# Mutational analysis of a minibinder against an ABM domain-containing protein

Target, an ABM domain-containing protein from Actinomycetes (possibly a single domain of it): MSIVKINVLTVPAEQREVLEQRFAARAGTVDSSDGFEWFELLRPVEGTDQYLVYTRWRDEESFQAWMEGPMKAAHQQGGPAGGGERPKPAASGSTLWSFEVVQQTGPKQG

Starting minibinder, 88 residues: SSLLERFERLMDEFAEKIEEAKRGSEEAADEAERLFDELERMFDRLKAKVESGRGPLSRDEAKIYRVMKGFSFIGEIKLVEARERARQ

Structure prediction before any mutation:
């Protein structure tokens, strides 16, 4: 069952346009990751003042590989002090929401 | 000296400045953004090389390209989150 990860970001008003432009420039890179299924950057309109970075993944393993793989690869074997971060975005809890997709429906297509 | 050594140094410095920003330094957040933009410029040059068909990437270039394909989006998230933490 697919899972959804949402990074919840509080962004000062003066930085909103820059944030959106920077994410637009990077959107094409996530779609080539193994297990990636969907991405949306959601601008708050009403009910909240926070942006949501919505991503959907085949499973938790594919998400974790995406989150941690690039940094480990960049360091090669240089991280001796066991500084490796495993799971964890939950470090703050309030900035990453995690869901299982238990039900979904698309437009009727026949 | 080498392209890969510069890339690895920039990645390490970015990670260090992200952690420093999370501890409350907006100056470190500004530096993290500058470092990230440098990494993105390296990546843009490699993307252009691939798209133009000017021959294969070198071994080091291919490593940088592969890492940045995975990191480009993640790095932006880390930067935004670090700035948020720095303001608290």
């Amino acid at each position: 069952m697919s899972i959804v990860k949402i990074n919840v970001l509080t962004v000062p008003a003066e930085q909103r346009e820059v944030l959106e432009q920077r994410f637009a420039a990077r959107a094409g890179t996530v779609d080539s990751s193994d297990g990636f299924e969907w991405f949306e950057l959601l601008r708050p309109v009403e009910g909240t003042d926070q942006y949501l970075v919505y991503t959907r993944w085949r499973d938790e393993e594919s998400f974790q590989a995406w989150m941690e793989g690039p940094m480990k690869a960049a360091h090669q074997q240089g991280g001796p002090a066991g500084g490796g971060e495993r799971p964890k975005p939950a470090a703050s809890g309030s900035t990453l929401w995690s869901f299982e997709v238990v039900q979904q429906t698309g437009p009727k297509q026949g | 000296s080498s392209l890969l050594e510069r890339f690895e140094r920039l990645m390490d410095e970015f990670a260090e400045k992200i952690e420093e920003a999370k501890r409350g330094s907006e100056e470190a957040a500004d530096e993290a953004e500058r470092l990230f933009d440098e990494l993105e410029r390296m990546f843009d040059r490699l993307k252009a090389k691939v798209e133009s068909g000017r021959g294969p990437l070198s071994r080091d270039e291919a490593k940088i390209y592969r890492v940045m394909k995975g990191f480009s989006f993640i790095g932006e998230i880390k930067l935004v989150e670090a700035r948020e933490r720095a303001r608290q």

The site spans two helical regions of the target, one bearing R22, F23 and R26 and the other W66, M67, P70 and M71, together with strand residues N7, L9, F39 and V53. Binder helix 3 lies across this surface. Helix 2 faces the two target arginines, and helix 1 reaches target A74 and H75.

All structures and binding effects described here are computed predictions, not experimental measurements. Each candidate is made from the current lead and compared with it, and all mutations are in the binder.

## F to W at position 7

This mutation probably leaves predicted binding about as tight as in the starting design. In helix 1, F7 only grazes target A74, and W7 makes similarly marginal contact with target A73. The larger ring appears to find little extra surface to cover, and F7 stays.

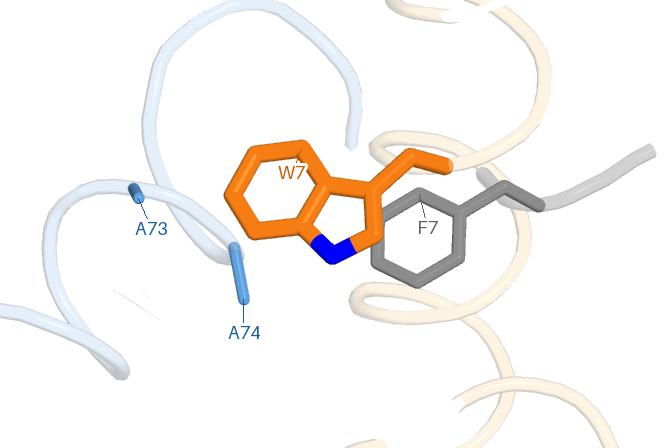
F to W at position 7 near target A73 and A74, with the old side chain gray, the new one orange and target residues blue. These views use one predicted model apiece and draw its polar contacts as dashes; the discussion ignores those that don't recur across predictions.

## F to Y at position 43 and F to W at position 73

Predicted affinity for this pair is diminished versus the current lead. In helix 2, F43 rests against target T29, which Y43 scarcely reaches. In helix 3, W73 keeps the contacts with target F23, R26, V30 and F39 and adds a hydrogen bond to the R26 backbone, but loses target V53 and W66.

Binder E40 also stops packing against target R26, and binder E81 loses its hydrogen bond to target N7. The larger rings may fit poorly, although neither can be blamed individually. Both are discarded.

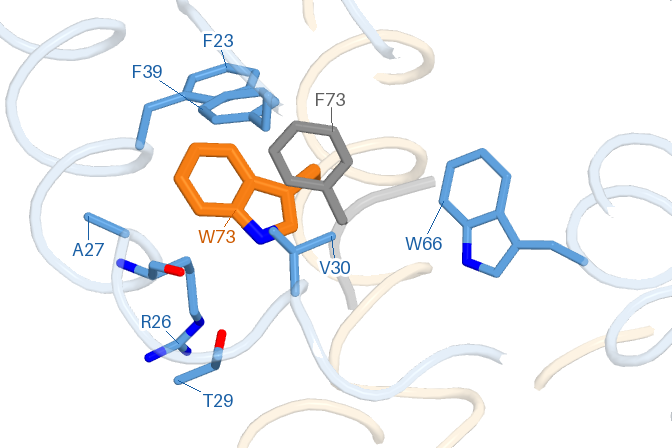
F to W at position 73, with target F23, R26, V30, F39 and W66.

## K to Y at position 63

For this candidate, binding is expected to be on par with the current lead. K63, in helix 3, lies at the fringe of target A73 and Q76, and Y63 only brushes target A73. The ring establishes no substantial packing and is not adopted.

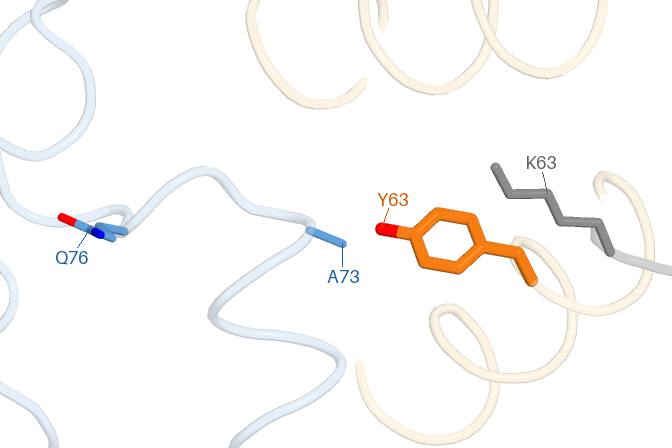
K to Y at position 63, with target A73 and Q76.

## E to I at position 76

Modeling suggests that the binder gains affinity with this mutation. E76, in helix 3, lies against target R22, F23 and R26 and forms salt bridges with both arginines. I76 gives up the bridges but packs against the same residues. Binder F43 gains contact with target R26, while binder V80 loses target L19.

Arginine has a hydrocarbon stretch below its charged tip, so these target residues may present a largely nonpolar patch that suits isoleucine better than a carboxylate. This candidate becomes the current lead.

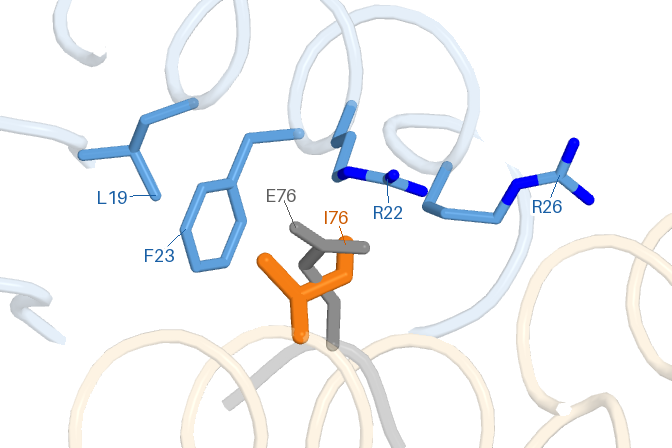
E to I at position 76, with target L19, R22, F23 and R26.

## E to R at position 84

If this mutation is made, predicted binding is likely to be comparable. Both side chains, late in helix 3, contact target loop residue T10, which suggests that charge matters little here. Packing is lost between binder I76 and target R26 and between binder I77 and target F23, with no evident net cost. The current lead keeps E84.

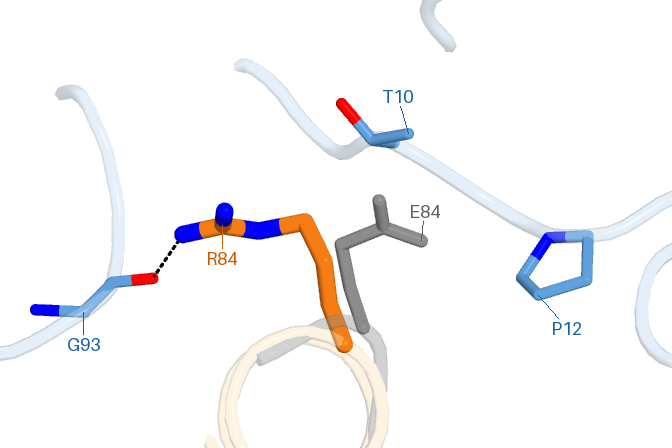
E to R at position 84, with target T10, P12 and G93.

## F to L at position 73

Introducing leucine here is predicted to leave binding intact. In the current lead, F73 contacts target F23, V30, F39, V53 and W66. L73 keeps the first three, loses the last two and adds target R26, while binder S72 gains a hydrogen bond to target T29. This hydrophobic pocket apparently does not require an aromatic ring, but the mutation offers no advantage and is not kept.

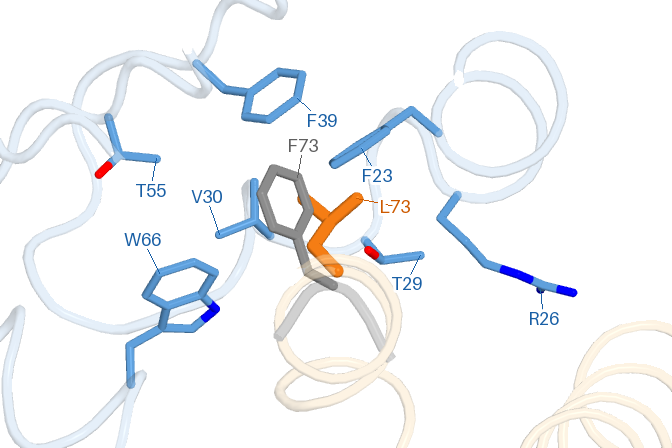
F to L at position 73, with target F23, R26, V30, F39 and W66.

## G to L at position 70

In the model, this candidate probably binds just as tightly as the current lead. G70, in helix 3, makes only glancing contact with target W66 and P70. L70 packs against target P70, as does binder I74 in this candidate. The added nonpolar contact brings no clear benefit, and G70 remains.

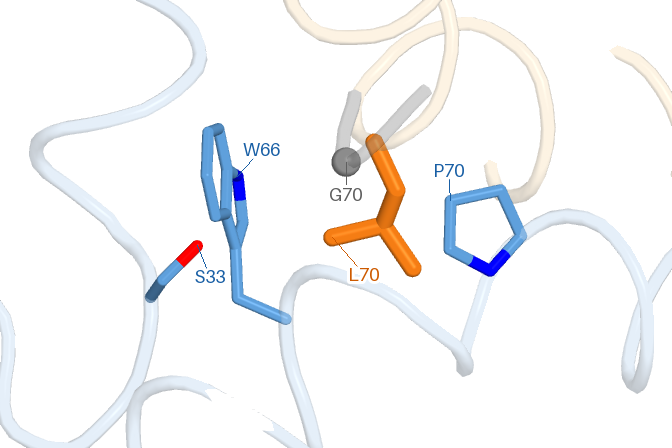
G to L at position 70, with target S33, W66 and P70.

## K to L at position 69

Predicted affinity is retained with this mutation. K69, in helix 3, skims target loop residues T29 and S32, whereas L69 settles against T29. In helix 1, binder F7 and M11 gain packing with target A74, and binder D12 with target H75. These peripheral contacts seem to contribute little, and the current lead is unchanged.

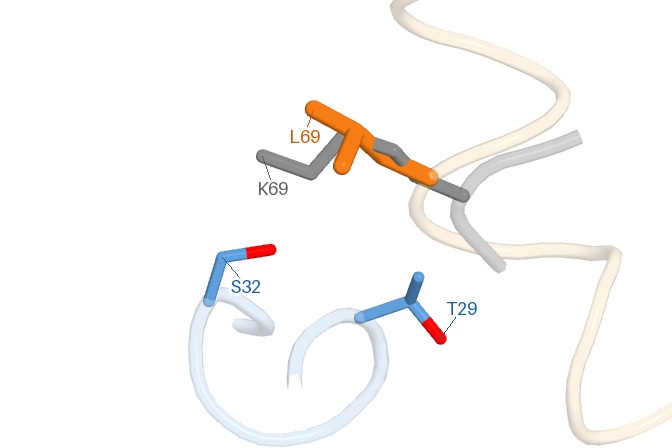
K to L at position 69, with target T29 and S32.

## G to K at position 70 and I to L at position 76

For this pair, we expect weaker binding than for the current lead. K70 and binder I74 gain packing with target P70, and L76 contacts target R22, F23 and R26 just as I76 does.

The losses lie in helix 2: binder F43 no longer packs against target R26 and T29, and binder D44 loses its salt bridge to target R26. New contacts from binder M11 to target A74 and from binder F36 to target R26 apparently do not compensate. The pair is dropped.

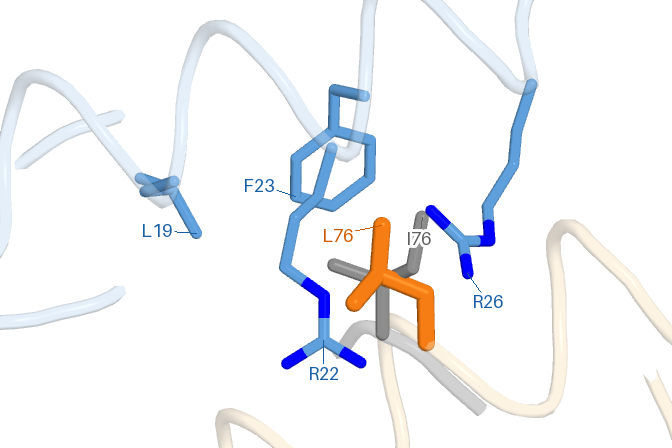
I to L at position 76, with target L19, R22, F23 and R26.

## G to K at position 70

Modeling suggests that the binder retains its affinity with this mutation alone. K70 and binder I74 again gain packing with target P70, and, as with leucine, the mutation is not carried forward.

The preceding loss therefore probably stems from I to L at position 76, alone or in combination with K70. Isoleucine and leucine differ only in branching, so shape seems to matter there as well as hydrophobicity.

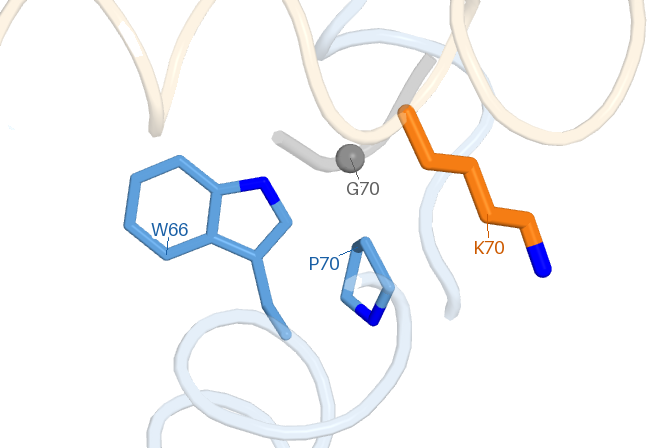
G to K at position 70, with target W66 and P70.

## E to Q at position 8 and I to Q at position 76

If both mutations are made, predicted binding is likely to be poorer. In helix 1, E8 lightly touches target A74, and Q8 adds only faint contact with target Q77. Q76 keeps target R22 and F23 but loses R26, while binder V80 regains target L19.

A polar amide on a nonpolar patch is a plausible cause, although neither mutation is tested alone. The current lead keeps E8 and I76.

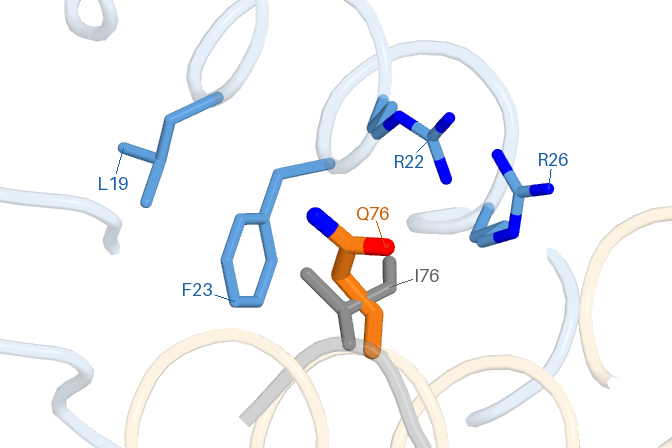
I to Q at position 76, with target L19, R22, F23 and R26.

## I to P at position 74

Introducing proline here is predicted to raise binding greatly. In helix 3, I74 and P74 both lie against target W66 and M67, so the local contacts do not explain the gain.

Elsewhere, binder F14 gains packing with target M71 and binder F36 with target R22, and a backbone hydrogen bond links binder E40 with target R26. A close approach of like charges between binder K47 and target R26 disappears. Binder K63 loses a hydrogen bond to the target A73 backbone, and binder F73 loses target V53.

Proline lacks a backbone amide hydrogen and often bends a helix, so it may adjust how the whole binder sits. This candidate becomes the current lead, carrying P74 and I76.

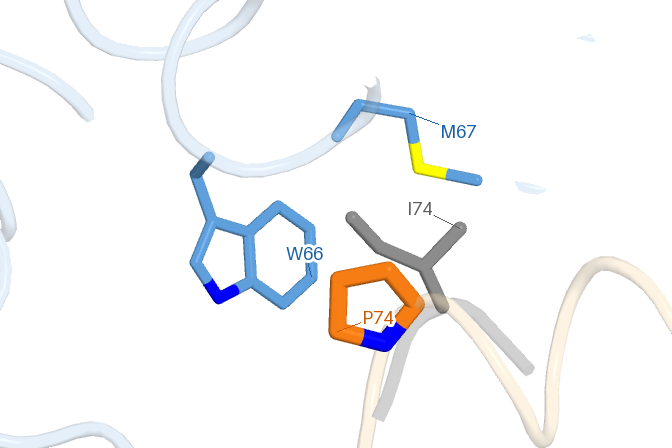
I to P at position 74, with target W66 and M67.

## F to I at position 73 and E to Q at position 81

Together, these helix 3 mutations probably tighten predicted binding. I73 keeps the contacts with target F23, R26, F39 and W66 but loses V30. Q81 still lies against target L9 and exchanges a hydrogen bond to target N7 for bonds to the backbone of target V8 and T95. The contact from binder F36 to target R22 and the backbone bond from binder E40 to target R26 are lost.

Unlike a carboxylate, the glutamine amide can both donate and accept hydrogen bonds, which may suit exposed backbone. The contributions of the two mutations cannot be separated, and both enter the current lead.

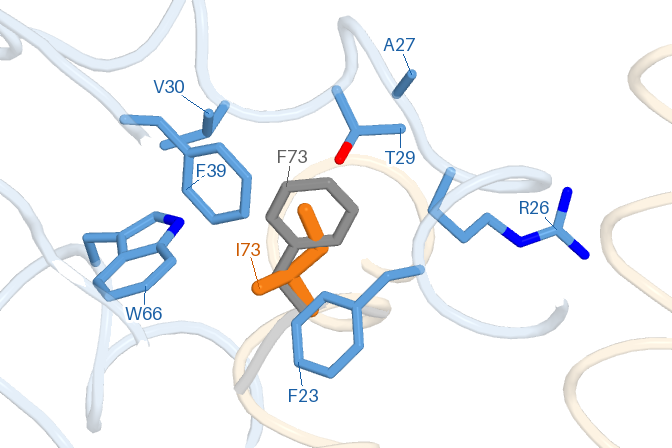
F to I at position 73, with target F23, R26, V30, F39 and W66.

## F to I at position 71

Predicted affinity for this candidate is diminished. F71, in helix 3, spans target P70 and M71, whereas I71 reaches only P70. Aromatic rings pack well against both proline and methionine, and the shorter branched chain probably cannot cover the same surface. F71 is kept.

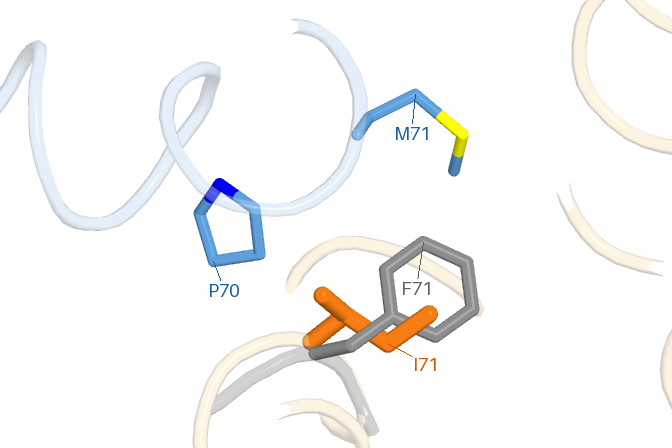
F to I at position 71, with target P70 and M71.

## F to Y at position 71

For the tyrosine candidate, binding is expected to be weaker than for the current lead. Y71 preserves the contacts with target P70 and M71, but binder K78 loses target M71. Binder D12 gains a hydrogen bond to target H75, and binder Q81 gains packing with target T95.

These contacts do not clearly explain the decline, though the added hydroxyl may be poorly accommodated in nonpolar surroundings. The mutation is discarded.

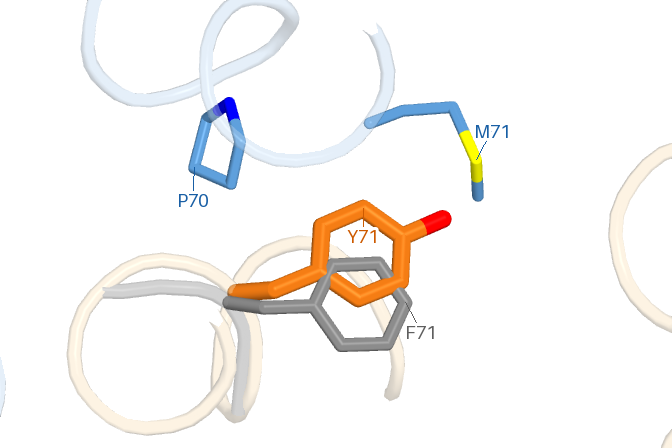
F to Y at position 71, with target P70 and M71.

## F to K at position 43 and D to P at position 44

Modeling suggests that the binder loses a great deal of affinity with these helix 2 mutations. F43 packs against target R26 and D44 forms a salt bridge with it, but neither replacement holds a stable contact with the target. Binder D12 and K63 gain hydrogen bonds to target H75 and the A73 backbone, respectively, and binder I76 gains packing with target R26, apparently to little avail.

Lysine may repel the arginine, and proline may distort helix 2 as well as removing an acid. Their separate effects are unknown, and neither is retained.

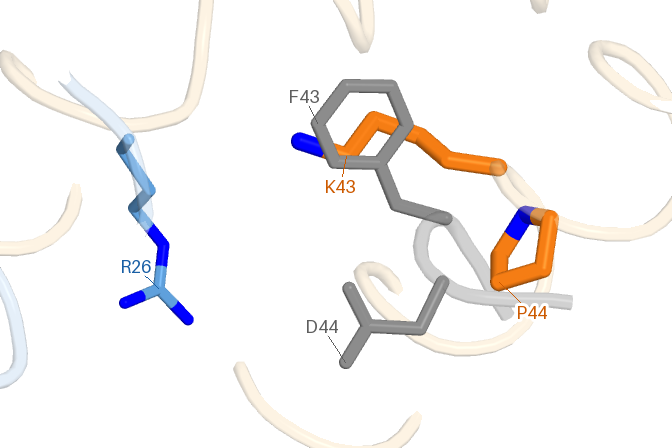
F to K at position 43 and D to P at position 44, with target R26.

## I to R at position 73

Introducing arginine here is predicted to lower binding sharply. I73 contacts target F23, R26, F39 and W66, while R73 keeps only F39. Binder R87 also loses target P12. A long, positively charged side chain is probably ill suited to a hydrophobic pocket bordered by target R26. The current lead keeps I73.

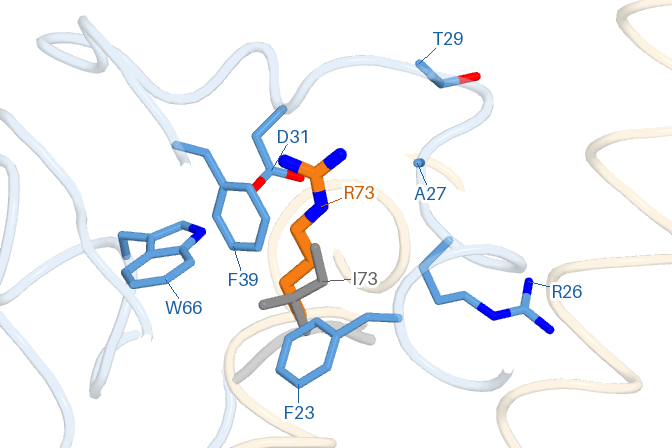
I to R at position 73, with target F23, R26, F39 and W66.

## Final design

The best design overall combines E to I at position 76, I to P at position 74, F to I at position 73 and E to Q at position 81. It is predicted to bind far better than the starting design, and its interface is modeled with confidence.

Final sequence: SSLLERFERLMDEFAEKIEEAKRGSEEAADEAERLFDELERMFDRLKAKVESGRGPLSRDEAKIYRVMKGFSIPGIIKLVQARERARQ

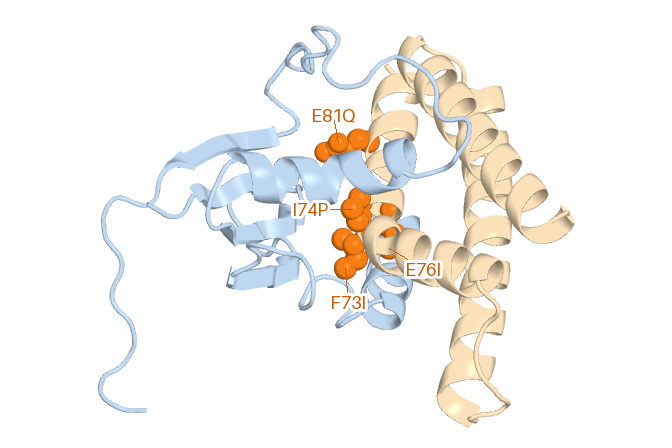
The final complex, with the target pale blue, the binder pale orange and side chains that differ from the start shown as orange spheres.

## What the predictions favor

The predictions favor a nonpolar center on binder helix 3. Position 73 suits isoleucine, leucine or phenylalanine in the pocket around target F23 and F39. Position 76 does best with isoleucine against target R22 and F23, and position 71 with phenylalanine across target P70 and M71. Proline at position 74, against target W66 and M67, gives the largest predicted gain, though that may be specific to this scaffold.

Polar contacts surround this center. Binder E33 and D37 pair with target R22, and binder E40 and D44 with target R26, which also rests against binder F43. Binder Q81, favored in combination with I73, bonds to the target backbone at V8 and T95.

The predictions argue against arginine at position 73, isoleucine or tyrosine at 71, glutamate at 76, and lysine at 43 combined with proline at 44. Leucine or glutamine at 76 and tryptophan at 73 are also suspect, although each is tested only alongside another mutation. The mutations tried at binder positions 7, 63, 69, 70 and 84 make little predicted difference on their own, even where they add contacts.